# Reshaping a nanobody's interface with a DUF222 protein

The target was a bacterial DUF222 domain-containing protein.

Target sequence: MVEYLIDRRGGFTGLPASGTCTDQSLDPEARRALDGLLDSPGSLPDDPGADRFTYTVTRVSGSARTTRAIPESLLPDAVRQVVKEQI

Starting nanobody: DVQLVESGGGLVQAGGSLGLSCAASGTISSINYMGWYRQAPGKQREMVATSSSGGSTYYADSAKGRFTISRDNAKNTVYLQMNSLKPEDTAVYYCNYFGLSSGAPNKNYWGQGTQVTVSS

Modelled complex:
């Protein structure tokens, strides 16, 4: 099983938020997009502007971990929807 | 190896509507993002809206509630419906294509831009 740990920072309030999803909870197209973003050999386009959310995604597969900052505009909707604010 | 053909744009009075379209052709990545950016004179280019090949959409705050992005995957074409236009929406609007490639650099292409002018 592959797990994805999603960490969100920034925005207007600055409140931290996090969530998790797995290769079994994501539809195949969302998983392929997320894995493609994590494994991309080049830099990703940035979201321009102030007060943007910053997402950090960590993929955990056995002992392997891959962490990458991914712009909000490139995240699949299903991944963004798992994120909940921490109180 | 991706070509973008933009259409739409023009002059409209405040409160009016305009539609933009952008068709991509060539070697289209299975995972790609198409959308619209804009640049007003003296300002930085800003994202307006994007649509992924998987059906996800993303809107800048300035576009939410007024603009709608939609996509026809069979035609590799993205559409931007702009309603309730304001003078501050005046800008050159650029189509963007960003494709993920397995084992190769990502592809990033821009259209030539189309002028949208909203008169008060």

All structures and binding effects described here came from computation, not experiment.

## CDR2 and CDR3 around target S73 and L74

The first candidate was Y58→R/F98→G, and the prediction read as a large loss in affinity. In the starting design, binder Y58 hydrogen-bonded to target R52 and E72 and rested against E72 and S73, while binder F98 lay against target L44, P45 and L74. The variant could not be placed reliably. Arginine may have been repelled by target R52, and glycine removed a hydrophobic side chain, but neither change could be blamed alone.

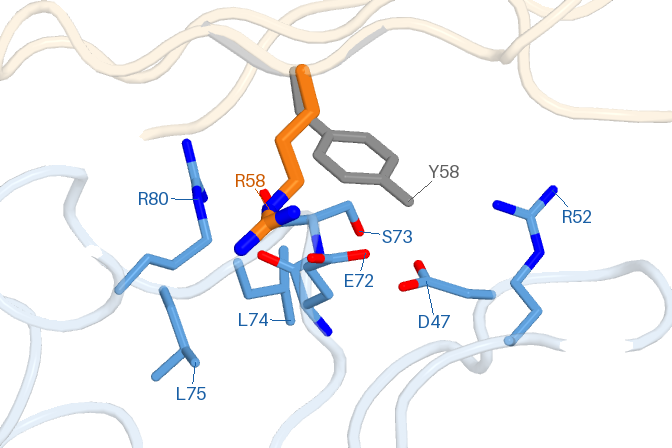
Y58→R laid onto the parent's pose, with the old side chain in gray, the new one in orange, and target residues including R52, E72 and S73 in blue. The close-ups each come from a single predicted structure, whose polar contacts are dashed; the discussion ignores those that don't recur across predictions.

Predicted affinity for the S52→Y candidate went down. Binder S52, in CDR2, had no lasting contact with the target, and the tyrosine version had no dependable pose, so the contacts did not explain the loss.

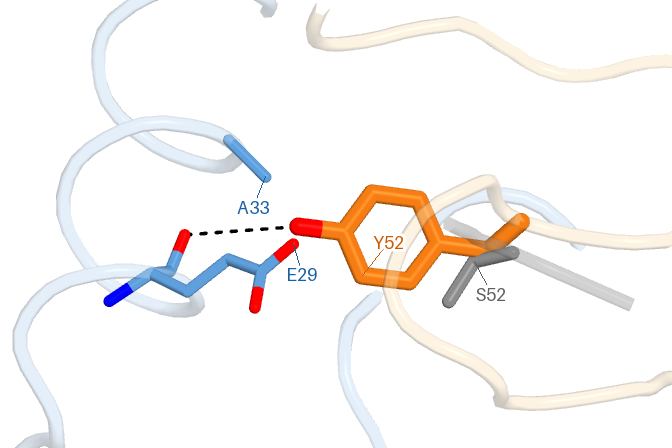
S52→Y beside target E29 and A33.

Against the parent sequence, T50→S/N106→D tied on predicted affinity. Binder position 50 in CDR2 only grazed target S73 with either side chain, and in CDR3 the aspartate kept the asparagine's hydrogen bond to target S40, which may explain the tie. Elsewhere, binder M47 gained packing against target S73, while binder S56 lost its packing against target P76 and D77. Neither change was kept.

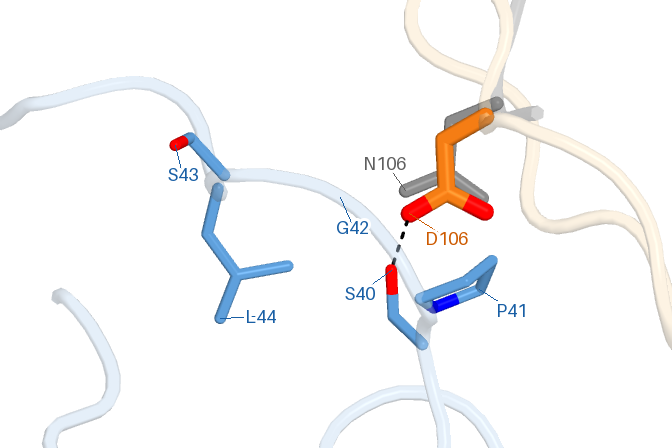
N106→D beside the target loop from S40 to L44.

## The edges of CDR3 and CDR1

Judged against the parent sequence, the A104→L candidate's modelled hold was neither firmer nor looser. This CDR3 position just brushed target P41 as either alanine or leucine, so the extra hydrophobic surface apparently found nothing to cover. Binder S56 again lost its packing against target P76 and D77.

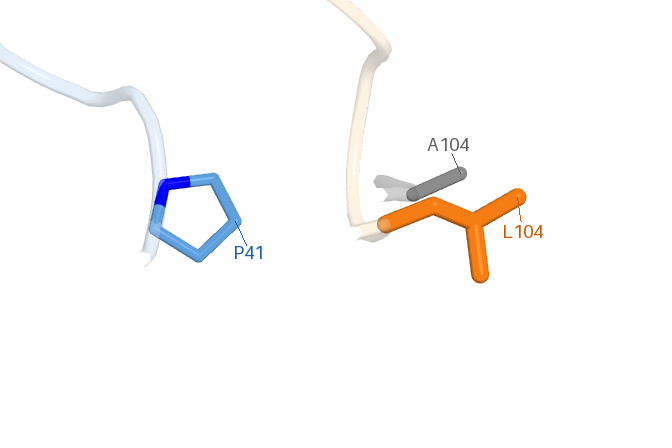
A104→L near target P41.

For S30→N, the model expected binding to hold. Binder S30 in CDR1 had only a glancing contact with target R32, and asparagine found no steady partner, suggesting that little was at stake here. The starting design remained the parent sequence.

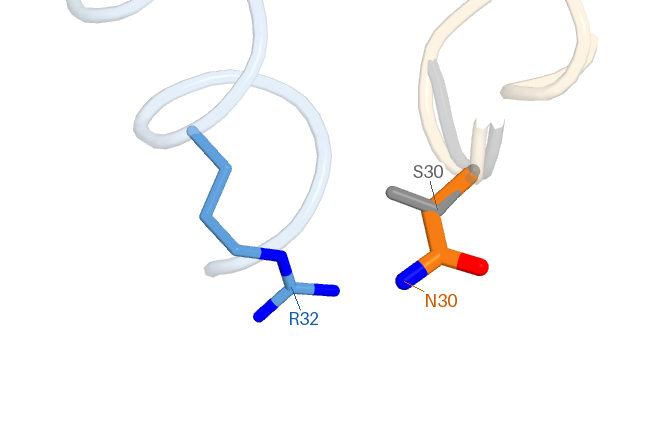
S30→N near target R32.

## Packing against the target's helices and loops

Candidate L100→Y came out with a large predicted loss in affinity. The binder's CDR3 leucine had nestled against G36 and L37 in a target helix. Glycine lets a neighbour come very close to the helix backbone, so a long, rigid ring may not have fitted, though there was no trustworthy pose to confirm it.

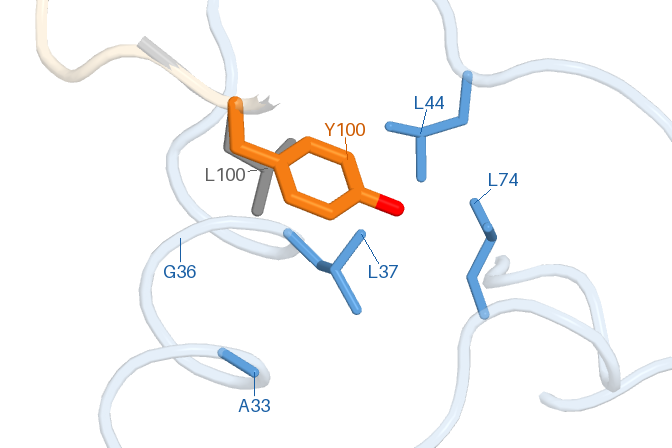
L100→Y laid onto the parent's pose, near target A33, G36 and L37.

My read on the prediction for S56→A was a loss in affinity. Binder S56 in CDR2 had touched target P76 and D77 and hydrogen-bonded to the D77 backbone. The variant's placement was uncertain. Since earlier candidates had shed that packing without apparent cost, the missing hydroxyl was a plausible cause.

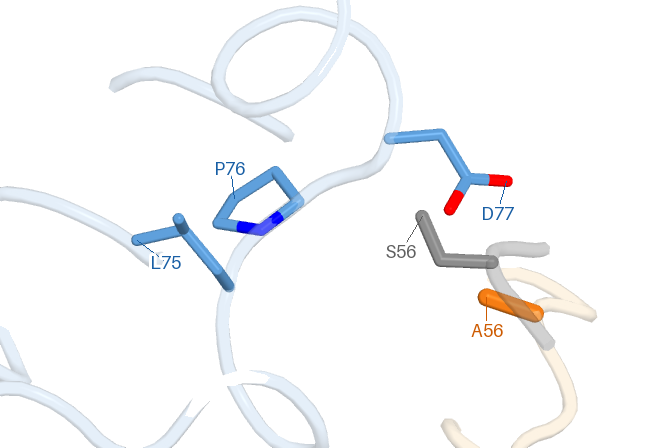
S56→A beside target L75, P76 and D77.

Predicted affinity for Y58→A/F98→Y went down, and no clear binding pose emerged. Alanine could not reproduce binder Y58's hydrogen bonds to target R52 and E72, while tyrosine at binder position 98 would bring a hydroxyl toward the nonpolar target residues L44, P45 and L74. Either change could have been responsible.

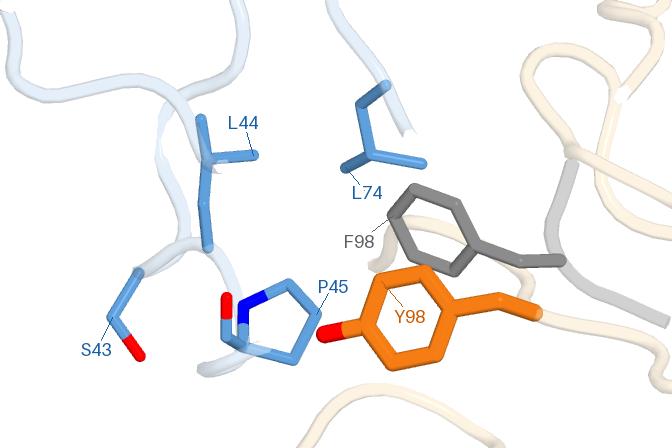
F98→Y among target S43, L44, P45 and L74.

Against the parent sequence, F98→L won on predicted affinity by a wide margin. Leucine kept the packing against target L44 and P45 but gave up L74. Around it, the interface shifted: binder framework residues Y37 and M47 gained contact with target P45 and S73 respectively, and binder T50 formed a hydrogen bond to the target S73 backbone. Binder S56 let go of target P76 and D77, hydrogen bond included, so that bond was evidently dispensable in this arrangement.

A smaller side chain that was still hydrophobic may have let the surrounding surfaces settle together. This candidate became the parent sequence.

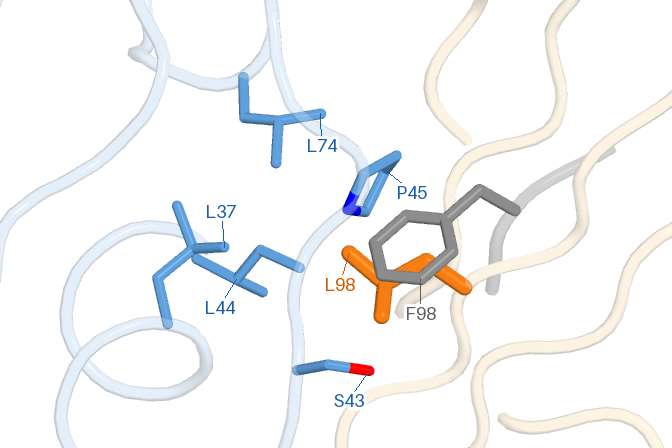
F98→L among target L37, L44, P45 and L74.

## CDR3 along the target's S40 to S43 loop

Judged against the new parent sequence, the N108→Y candidate's predicted hold was far looser. Binder N108 had hydrogen-bonded to both the side chain and the backbone of target S43. The variant could not be positioned with confidence, but a bulky ring was unlikely to match the short reach of that amide.

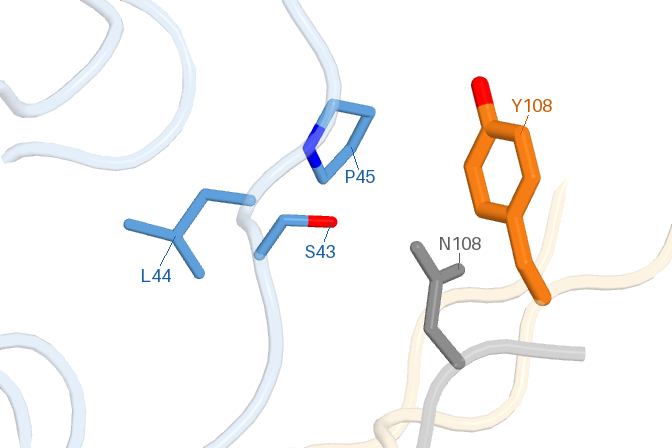
N108→Y beside target S43, L44 and P45.

For N106→L, the model expected binding to fall sharply. In this parent, binder N106 lay against target G42, hydrogen-bonded to the backbone of G42 and S43, and paired its own backbone with that of target P41. Leucine is similar in size, but its side chain cannot form hydrogen bonds, which probably explained the lack of a convincing pose.

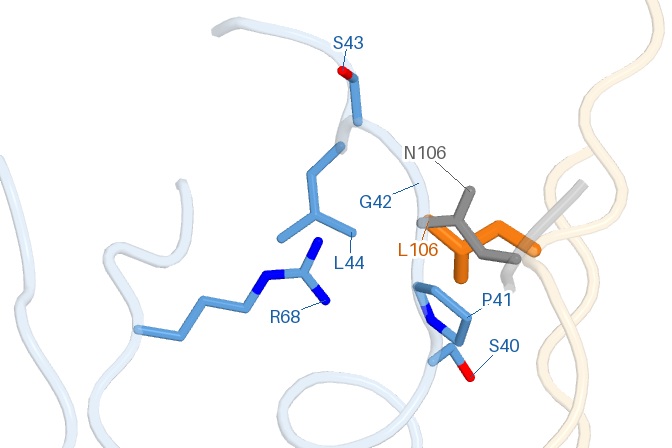
N106→L with target S40 to L44 and R68.

Candidate N106→D showed a large loss in computed affinity, again with no reliable pose. Aspartate keeps asparagine's shape but replaces its hydrogen-bond donor with a charged oxygen, a poor partner for backbone carbonyls. The same change had been tolerated alongside T50→S, when binder N106 bonded only to target S40. The position seemed to have become more demanding once it engaged the loop's backbone.

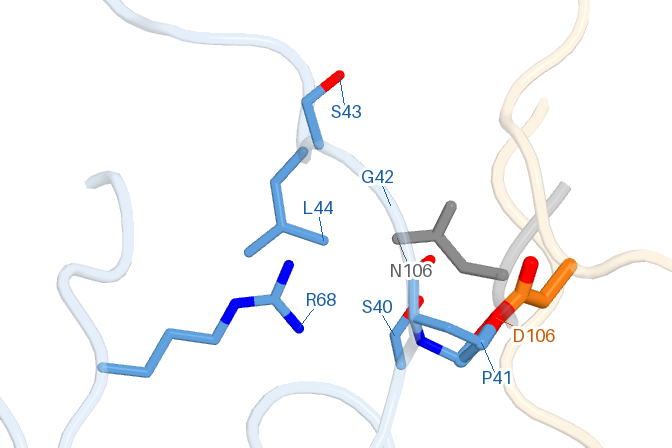
N106→D with target S40 to L44 and R68.

## CDR2 between the target's helices

The prediction for Y58→K pointed to a loss in affinity. Binder Y58 had hydrogen-bonded to target E72 and packed against E72, S73 and R80. Lysine kept the S73 contact and added a hydrogen bond to the target L75 backbone and a salt bridge to D77, but it lost E72 and put its positive charge near target R80. The new salt bridge apparently could not repay that repulsion and the missing ring.

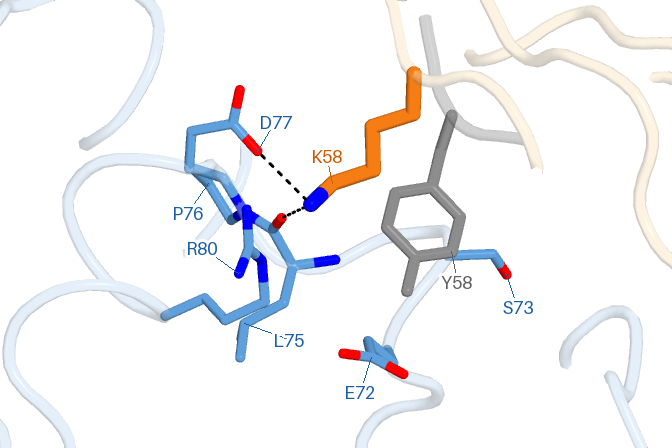
Y58→K among target E72, S73, L75, D77 and R80.

Predicted affinity for S52→Y/S56→E went up. Neither binder serine had a steady contact in the parent sequence. The new tyrosine lay against target E29 and A33, hydrogen-bonding to the backbone of both and to the E29 side chain. The glutamate reached target P76 and hydrogen-bonded to the D77 backbone.

Longer side chains seemed to span gaps that serine could not. The credit could not be divided, however: S52→Y alone had been a loss in the starting design, and its different fate here might have reflected F98→L, S56→E or both. The pair joined F98→L in the parent sequence.

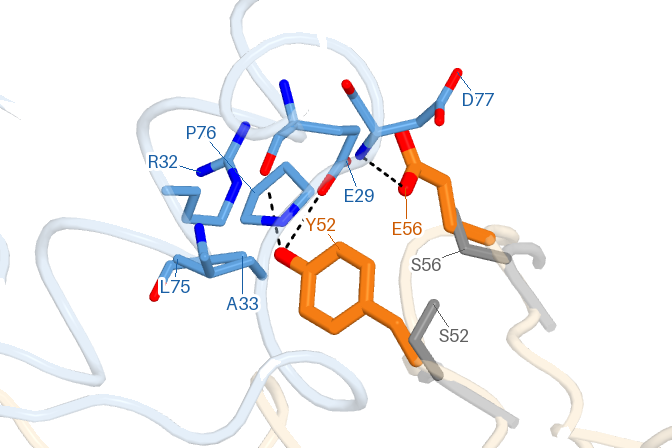
S52→Y/S56→E with target E29, A33, P76 and D77.

## CDR3 and CDR2 across the binding face

Against this parent sequence, N106→S lost heavily on predicted affinity. Binder N106 now hydrogen-bonded along the target backbone from S40 to S43 and pressed against S40 and G42. The variant's pose was unresolved. Although serine is polar, it was probably too short to stand in for the amide.

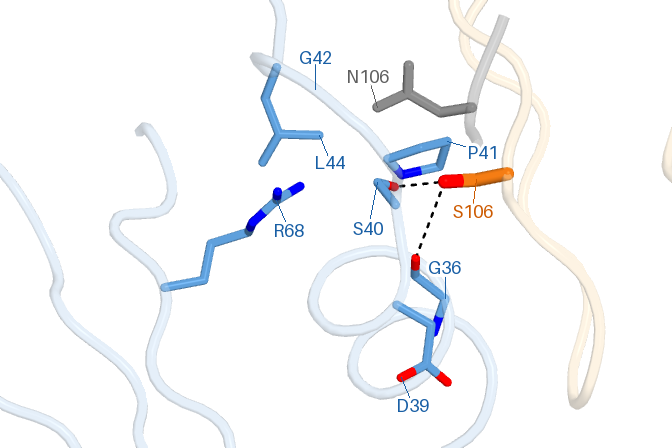
N106→S near target D39, S40, P41 and G42.

Judged against the parent sequence, the modelled hold of G54→Y/N106→Q was far looser, with no dependable placement. Binder G54 in CDR2 had only skimmed target E29, and tyrosine might have crowded that spot. Glutamine kept the amide at binder position 106 but pushed it a carbon farther out, perhaps out of register with the target loop. The two effects could not be separated.

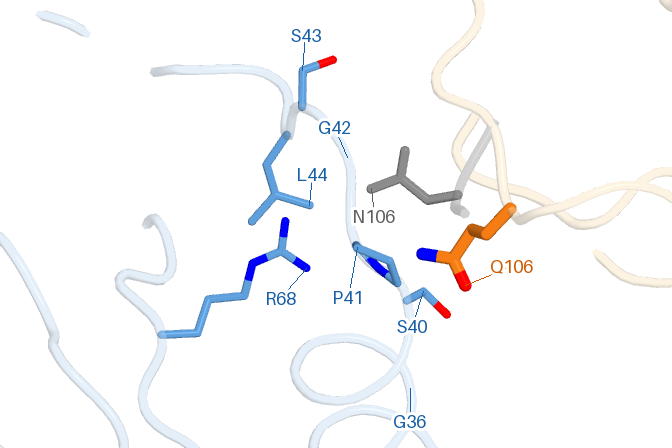
N106→Q laid onto the parent's pose, beside target S40 to L44.

For N96→M/S101→N, both in CDR3, the model expected binding to fall. Methionine kept the contact with target P45, but binder position 101 lost its backbone hydrogen bond to target S40. Binder M47, L98 and L100 also lost packing against target D47, P45 and S40 respectively, while binder T50 and N108 gained it against target L74 and P45. This looked like an unfavorable shift of the interface, which either change could have caused.

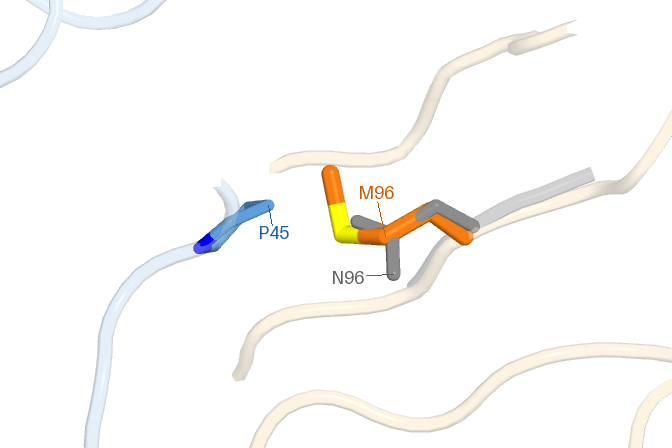
N96→M beside target P45.

Candidate Y58→E returned a large predicted loss in affinity and no credible pose. Glutamate removed the ring that had rested against target E72, S73 and R80, and probably set a negative charge near E72. With lysine also disfavored, neither charge appeared to substitute for tyrosine's broad, neutral face.

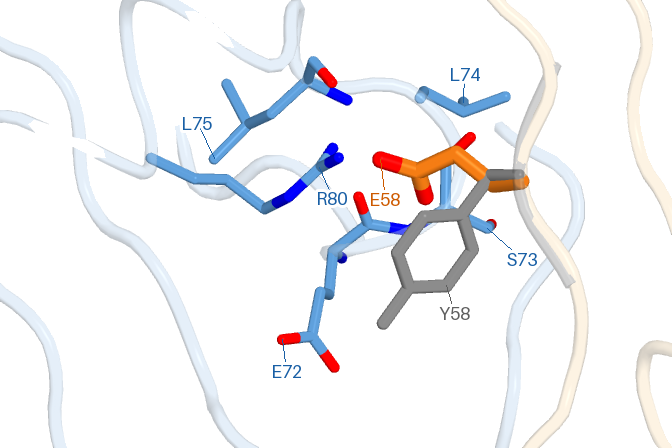
Y58→E laid onto the parent's pose, near target E72, S73 and R80.

My read on the prediction for L100→Y in this parent sequence was a large loss in affinity. Binder L100 had sat against target G36, L37 and S40, and the tyrosine version again could not be placed securely. The same result in two backgrounds suggested limited room at this site.

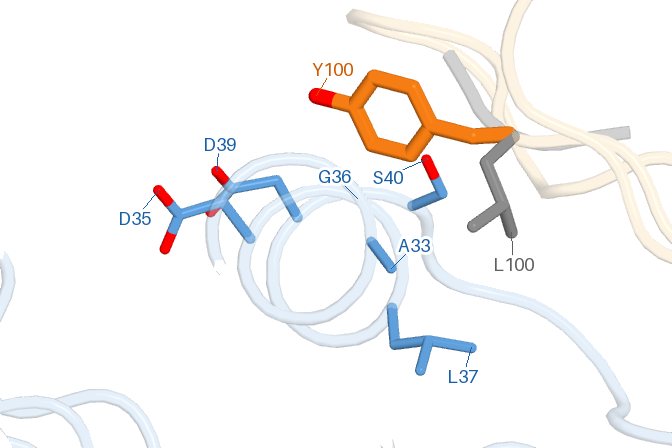
L100→Y laid onto the parent's pose, near target G36, L37 and S40.

## The whole interface

The best design carried S52→Y/S56→E/F98→L. It had a confidently modelled interface and was predicted to bind far better than the starting nanobody.

Final sequence: DVQLVESGGGLVQAGGSLGLSCAASGTISSINYMGWYRQAPGKQREMVATSYSGGETYYADSAKGRFTISRDNAKNTVYLQMNSLKPEDTAVYYCNYLGLSSGAPNKNYWGQGTQVTVSS

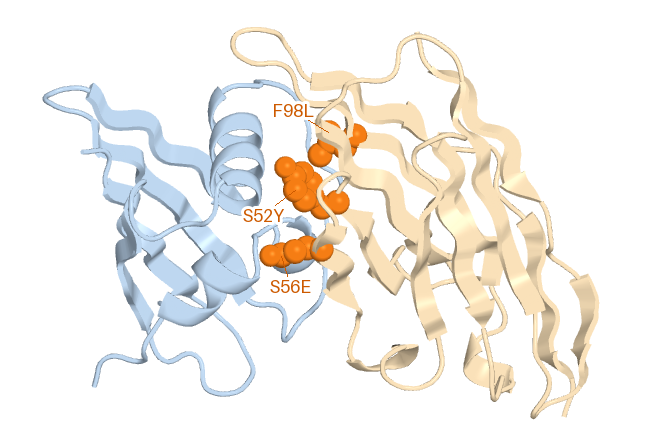
The final complex, with the target in pale blue, the binder in pale orange and the side chains of S52→Y/S56→E/F98→L as orange spheres.

The predictions favored compact hydrophobic side chains in CDR3: leucine at binder position 98 against target L44 and P45, and leucine at 100 against target G36, L37 and S40. Along the target's S40 to S43 loop, they favored asparagine at binder positions 106 and 108, whose short, neutral amides suit exposed backbone. In CDR2, they favored binder Y58 against target E72, S73 and R80, along with the binder pair Y52 and E56, in the presence of L98, reaching target E29 and A33 on one side and P76 and D77 on the other.

The changes tried at binder positions 30 and 104 made little predicted difference. The things to avoid were aromatic bulk at binder positions 98, 100 and 108, a charge of either sign at 58, and replacing N106, even with a close relative, once it had engaged the target's backbone.